The target is an HTH luxR-type domain-containing protein from Paracoccaceae: MTALPPNAFTAHGSMGLHVMAAMAHFGTSRLSEREAEVAQLILQGHSSKVIARMLGNSPETVKVFRKRIHTKLGLATSAELFSLFLAALCAAPHGSTDDPLIHLN

The starting design is a 68-residue minibinder: SEEEYYRKLEEMKEIMDEVFEGPESDVEVVYEALEKIEKKREENPGFFSYLYSQAYNVLEQELERRLQ

Here is the predicted structure of the unmutated complex.
Amino acid sequence: MTALPPNAFTAHGSMGLHVMAAMAHFGTSRLSEREAEVAQLILQGHSSKVIARMLGNSPETVKVFRKRIHTKLGLATSAELFSLFLAALCAAPHGSTDDPLIHLN
Amino acid sequence: SEEEYYRKLEEMKEIMDEVFEGPESDVEVVYEALEKIEKKREENPGFFSYLYSQAYNVLEQELERRLQ
């Protein structure tokens, strides 16, 4: 489950739902299911240690997934993952429920 | 509104880009970005507050990195 930490009861209208949908699908077009899950947890602000605990993996397994994610998405740093998510949100049509990455050219 | 949604996203992206597209030795640009993001977080409760909080966390980690 990739439920967002934001309080859904305080989300404002359809804009909150679009960000939540984009987060839930982020990376699924370019990454494996497990890699996308890890990427989404990174974007939610969880450390590798916490991600490992949440997924039942070792921290070293999570580090391998982070490297794979960076390679597949063309990222040099972890900070670029958040910037990529923002760029994808900017490109995604309002109301879409797909992986926002498919809208980047 | 839809226009406002995209405008806010683009503003956030521009703030992040100012930091990560510039020289890694520039500590002041990170402090300036943190102030900008914090103000926007305070002005936008709800789901955008979540995005601003993540941007803030990324910038704090970058500041720490540049100060080392």

The site is largely hydrophobic. Binder helix 1 lies along target Ala79, Phe82, Leu86, Ala87, Leu89 and Cys90, while binder helix 3 meets target Val19 and also Phe82. Every structure and every effect on binding described here is computed, not measured. All mutations are in the binder.

## Mutant 1: p.Glu24Asp

This mutation shortens an acidic loop residue that has no stable contact with the target. The variant is predicted to perform on par with the starting design, which is kept. Asp24 makes no lasting contact either, so the target probably sees little difference.

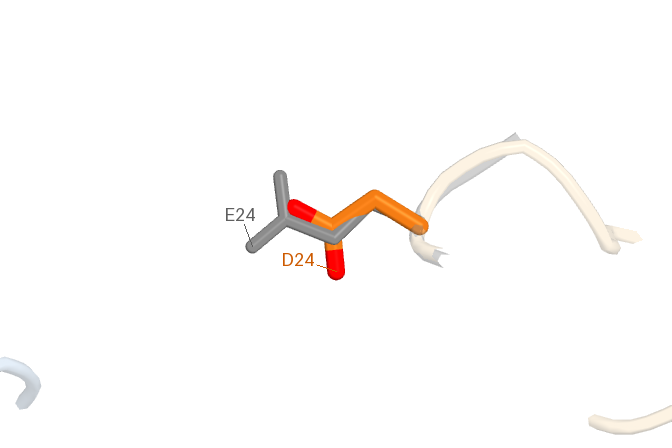
The p.Glu24Asp site, with the old side chain gray and the new one orange; target residues, blue in close-ups, are too distant to appear. Only one of the repeated predictions is pictured each time, with dashes for its possible hydrogen bonds; the discussion ignores those that don't recur across predictions.

## Mutant 2: p.Met12Tyr

Met12, in helix 1, rests against target Phe82 and Leu86. Following p.Met12Tyr, the target is expected to be bound far more weakly than by the starting design. No reliable binding arrangement emerges. Methionine can bend to fit between hydrophobic neighbors, whereas a rigid ring with a polar tip may not fit.

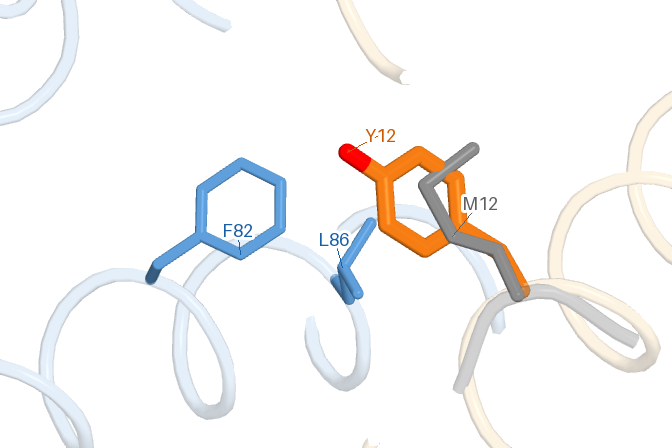
The p.Met12Tyr variant overlaid on the earlier pose, with target Phe82 and Leu86.

## Mutant 3: p.Phe47Ala

Loop residue Phe47 touches target His12, Gly16 and Val19, and alanine removes its ring. Against the starting design, p.Phe47Ala likely wins on predicted binding. Ala47 touches target Met15, and binder Leu51 gains target Phe82 and Phe85. Removing the ring may let helix 3 settle more snugly. This becomes the best design so far.

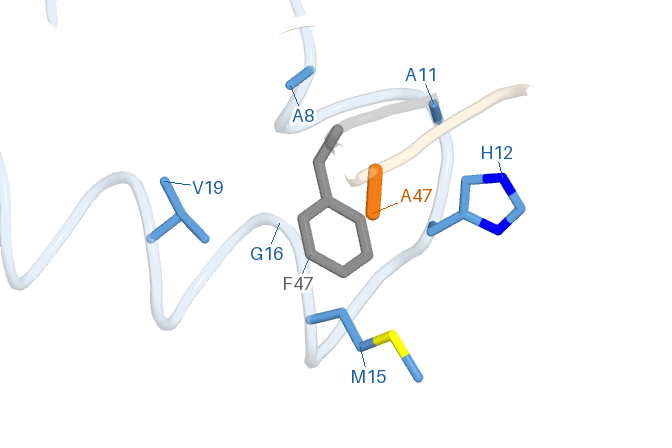
A view of p.Phe47Ala with target His12, Met15, Gly16 and Val19.

## Mutant 4: p.Leu9Met, p.Gln54Met and p.Ala55Arg

Leu9, in helix 1, contacts target Leu89 and Cys90. In helix 3, Gln54 and Ala55 both meet target Phe82, and Gln54 hydrogen-bonds to the backbone of target Gly45. The triple variant is predicted to perform far worse than the best design so far, and it cannot be placed with confidence. A long, charged arginine beside the target's ring is a plausible cause, but the three effects cannot be separated.

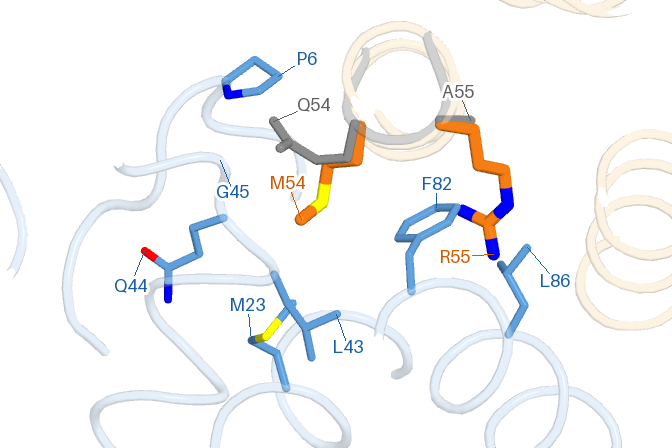
The p.Gln54Met and p.Ala55Arg changes overlaid on the earlier pose, with target Gln44, Gly45 and Phe82.

## Mutant 5: p.Tyr5Arg

Tyr5, early in helix 1, now lies against target Met15, His18 and His94. With arginine there, the target is expected to be bound much less well than by the best design so far. The complex has no dependable geometry. A positive charge may be unwelcome beside a methionine and two histidines.

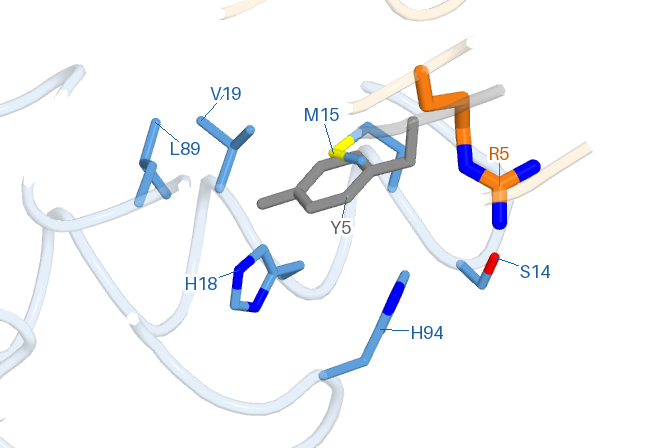
A view of p.Tyr5Arg with target Met15, His18 and His94.

## Mutant 6: p.Leu9Ile

Here Leu9, the partner of target Leu89 and Cys90, becomes its isomer. Against the best design so far, p.Leu9Ile likely loses on predicted binding. Ile9 keeps both partners and adds target Leu86. Hydrogen bonds appear from binder Tyr5 to target His18 and from binder Asp17 to target Ser83, while binder Val58 loses target Ala79. These changes are mostly gains and do not explain the result.

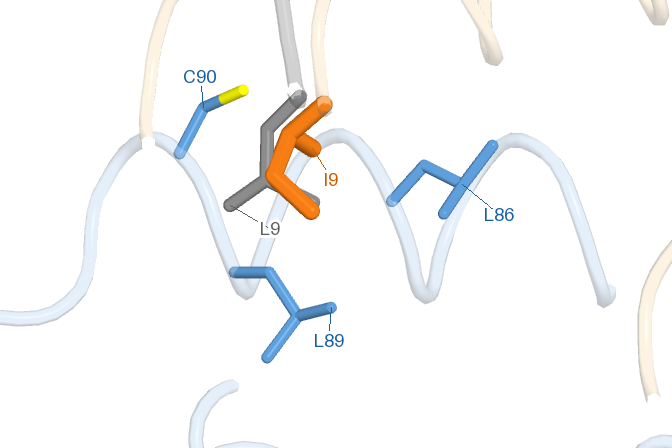
A view of p.Leu9Ile with target Leu86, Leu89 and Cys90.

## Mutant 7: p.Glu10Val, p.Met12Gly and p.Ala55Trp

In helix 1, Glu10 touches target Cys90, and Met12 touches target Phe82 and Leu86. Ala55 meets the same phenylalanine from helix 3. This variant is predicted to perform worse than the best design so far.

The binder shifts on the target. Val10 only grazes target Phe82 and Leu86, Gly12 has no lasting contact, and Trp55 lies against target Phe82. Glycine removes a packing side chain and tends to destabilize helices, while tryptophan needs extra room. Either could contribute, but neither is tested alone.

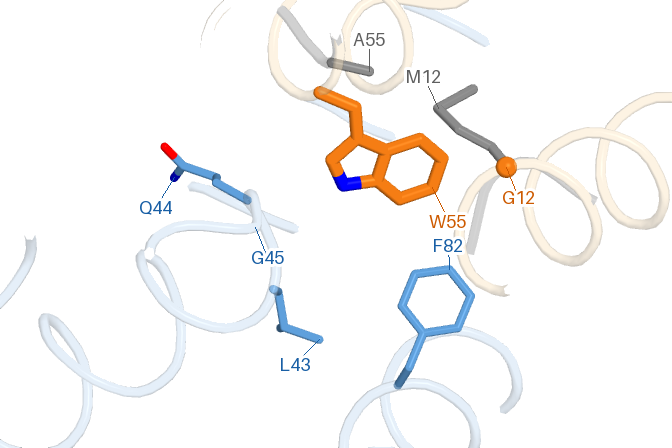
The p.Ala55Trp and p.Met12Gly changes, with the old binder overlaid on the new pose, near target Leu43, Gln44, Gly45 and Phe82.

## Mutant 8: p.Tyr5Lys

Lysine replaces the Tyr5 ring that contacts target Met15, His18 and His94. After this mutation, the target is expected to be bound less well than by the best design so far. Lys5 keeps target Met15 and hydrogen-bonds to target Ser14, but leaves both histidines. Binder Leu51 also loses target Phe82 and Phe85. Together with the arginine result, this suggests that positive charge at position 5 disturbs how the binder sits.

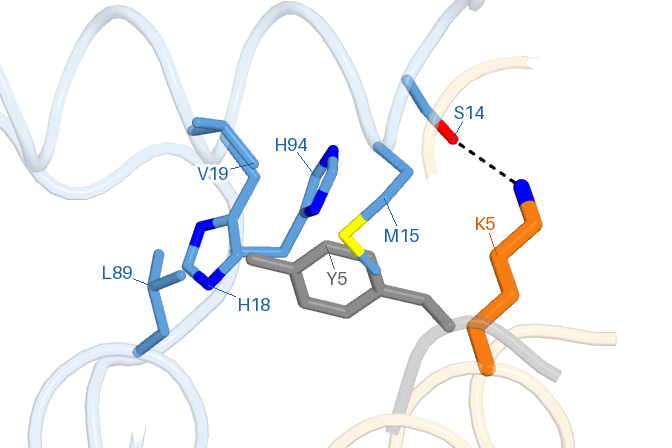
A view of p.Tyr5Lys with target Ser14, Met15, His18 and His94.

## Mutant 9: p.Leu51Lys

Leu51, in helix 3, sits among target Val19, Phe82, Phe85 and Leu89. Against the best design so far, p.Leu51Lys likely loses heavily on predicted binding. No convincing complex forms in the model. Burying lysine among these nonpolar groups would probably strip water from its charge and offer nothing in return.

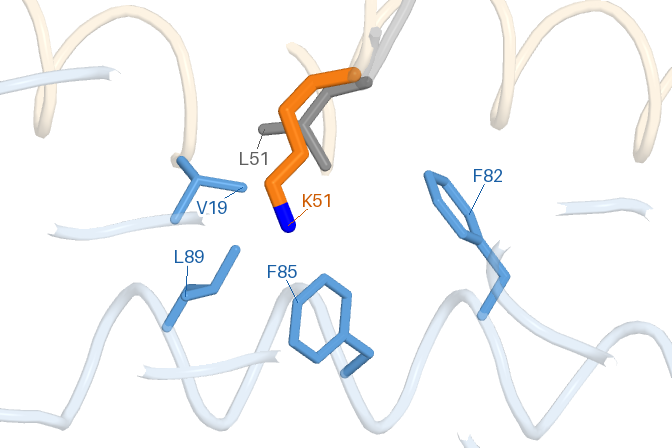
The p.Leu51Lys variant overlaid on the earlier pose, with target Val19, Phe82, Phe85 and Leu89.

## Mutant 10: p.Leu51Ala

The same leucine is cut back to a methyl group within that hydrophobic cluster. The variant is predicted to perform far worse than the best design so far, and its placement is uncertain. Being nonpolar is apparently not enough: the side chain must also reach into the cluster.

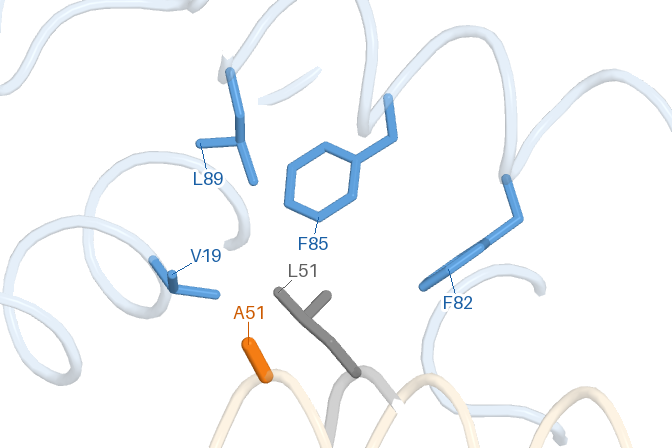
A view of p.Leu51Ala with target Val19, Phe82, Phe85 and Leu89.

## Mutant 11: p.Leu9Arg

Arginine takes the place of Leu9 beside target Leu89 and Cys90. Following p.Leu9Arg, the target is expected to be bound far more weakly than by the best design so far. The model finds no trustworthy pose, probably because this nonpolar stretch of target helix cannot satisfy a large charged group.

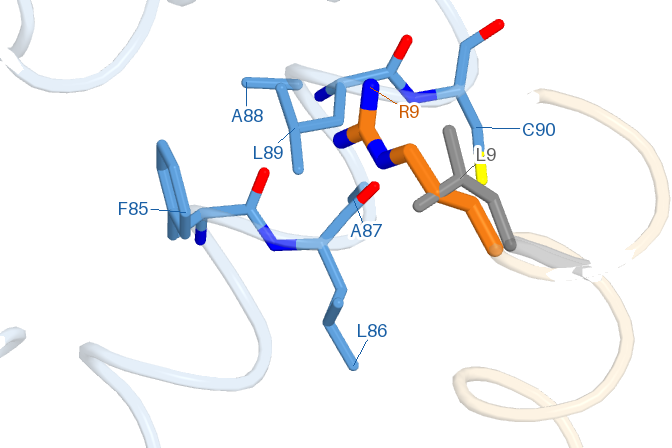
The p.Leu9Arg variant overlaid on the earlier pose, with target Leu86, Leu89 and Cys90.

## Mutant 12: p.Ala55Leu

This mutation enlarges Ala55, whose methyl group meets target Phe82. Against the best design so far, it likely loses on predicted binding by a wide margin. Leu55 still touches that ring, but binder Leu51, one helical turn away, loses target Phe82 and Phe85. The added bulk may act as a wedge, holding its neighbor off the surface.

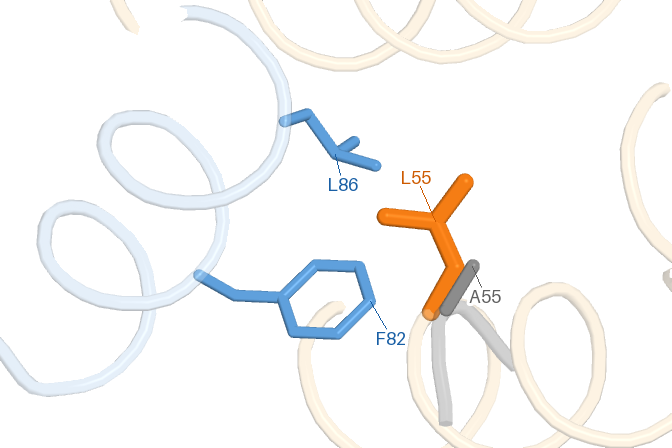
A view of p.Ala55Leu with target Phe82 and Leu86.

## Mutant 13: p.Leu51Trp

Tryptophan replaces Leu51 amid target Val19, Phe82, Phe85 and Leu89. The variant is predicted to perform much worse than the best design so far, with no well-defined binding mode. The double ring is probably too large. All three substitutions here point to a pocket suited to a medium-sized hydrophobic side chain.

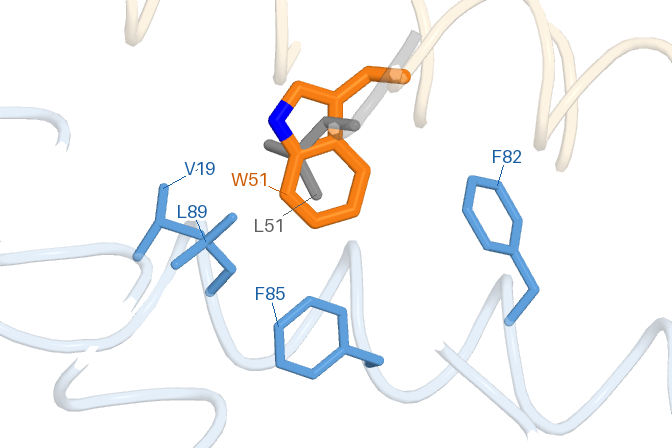
A view of p.Leu51Trp with target Val19, Phe82, Phe85 and Leu89.

## Mutant 14: p.Lys13Gln

Lys13, in helix 1, leans on target Ala87. With the shorter, neutral glutamine, the target is expected to be bound far less well than by the best design so far. The binder can no longer be placed reliably. Lysine's reach or charge may matter, although its modest contact does not explain so large a loss.

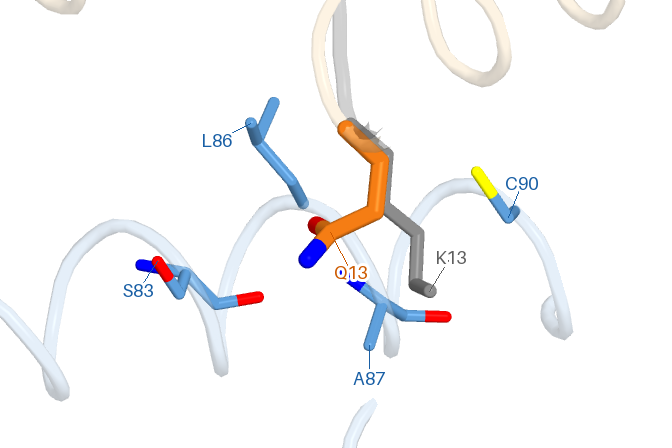
The p.Lys13Gln variant overlaid on the earlier pose, with target Ser83, Leu86 and Ala87.

## Mutant 15: p.Gln54Phe

Gln54 touches target Phe82 and hydrogen-bonds to the backbone of target Gly45. Against the best design so far, p.Gln54Phe likely wins on predicted binding, and it is carried forward with p.Phe47Ala.

Phe54 keeps target Phe82 and adds target Met23 and Gln44. Binder Leu51 trades target Leu89 for Leu86, while binder Tyr5 and Asp17 gain hydrogen bonds to target His18 and Ser83, respectively. Covering more nonpolar surface with a ring seems to outweigh the lost backbone bond.

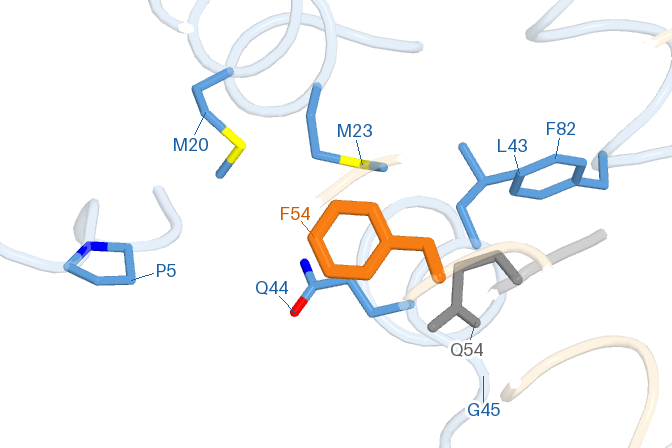
A view of p.Gln54Phe with target Met23, Gln44, Gly45 and Phe82.

## Mutant 16: p.Glu2Arg

Glu2, at the start of helix 1, touches target His94, and arginine reverses its charge. Following this mutation, the target is expected to be bound much more weakly than by the best design so far. No clear pose emerges. As at position 5, added positive charge may be poorly tolerated at this end of the helix.

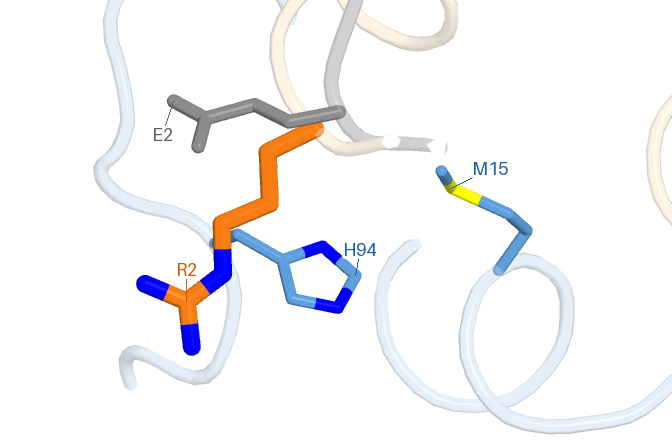
A view of p.Glu2Arg with target Met15 and His94.

## Mutant 17: p.Asn57Gly

Asn57, in helix 3, touches target Gly45 and hydrogen-bonds to the backbone of target Gln44. The glycine variant is predicted to perform better than the best design so far, and the mutation is kept.

Gly57 only brushes target Gly45. Binder Val58 gains target Ser78, binder Phe20 trades target Ala79 for Ser83, and binder Tyr6 stops packing against target His94. Removing the side chain may let the helix sit more comfortably beside the target's loop, though the contacts do not settle this.

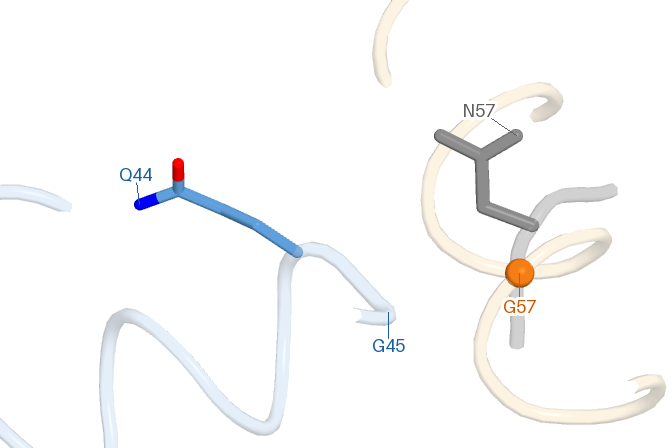
A view of p.Asn57Gly with target Gln44 and Gly45.

## Mutant 18: p.Tyr5Asp, p.Leu9Ile and p.Phe20Ala

All three positions lie in helix 1. Tyr5 contacts target Met15 and His94, Leu9 contacts target Leu89 and Cys90, and Phe20 contacts target Glu80 and Ser83. Against the best design so far, the combination likely wins on predicted binding, and all three mutations are kept.

Asp5 retains target Met15, Ala20 retains target Glu80, and Ile9 adds target Met15 and Leu86 to leucine's partners. Binder Tyr6 gives up its bonds to the target backbone but gains target Met15 and a new hydrogen bond to His94. Binder Lys13 now hydrogen-bonds to target Ser83, while binder Leu51 loses target Phe82.

No single mutation can take the credit. Since p.Leu9Ile alone is unfavorable in an earlier background, either its effect depends on context or its companions outweigh it.

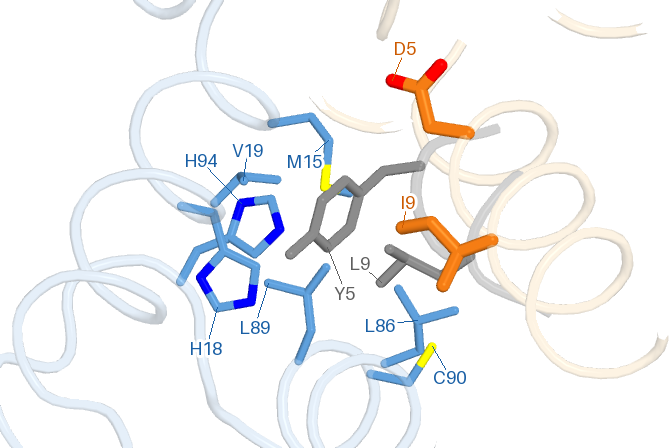
A view of p.Leu9Ile and p.Tyr5Asp with target Met15, Leu86, Leu89, Cys90 and His94.

## The resulting design

The best design overall is mutant 18: SEEEDYRKIEEMKEIMDEVAEGPESDVEVVYEALEKIEKKREENPGAFSYLYSFAYGVLEQELERRLQ

It carries p.Tyr5Asp, p.Leu9Ile, p.Phe20Ala, p.Phe47Ala, p.Gln54Phe and p.Asn57Gly. It is predicted to bind far better than the starting design, with a confidently modelled interface.

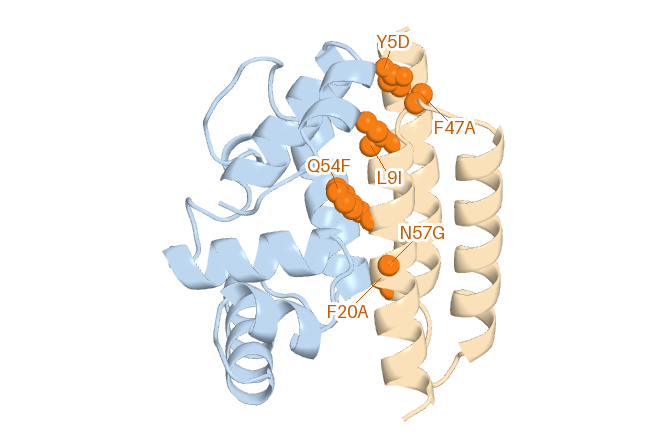
The whole final complex, with the target pale blue, the binder pale orange and side chains that differ from the start as orange spheres.

The predictions favor a closely fitted hydrophobic face around target Phe82 and Leu86. On binder helix 3, that means leucine at 51, an aromatic ring at 54 reaching target Met23, and a small alanine at 55. On helix 1, it means leucine or isoleucine at 9, depending on context, a flexible methionine at 12, and lysine at 13, which joins binder Asp17 in hydrogen-bonding to target Ser83. At the edges, alanine at 47 and glycine at 57 are favored even though they give up contacts.

The predictions argue against positive charge at binder positions 2, 5, 9 and 51, extra bulk at 12 and 55, and a much smaller or larger side chain at 51.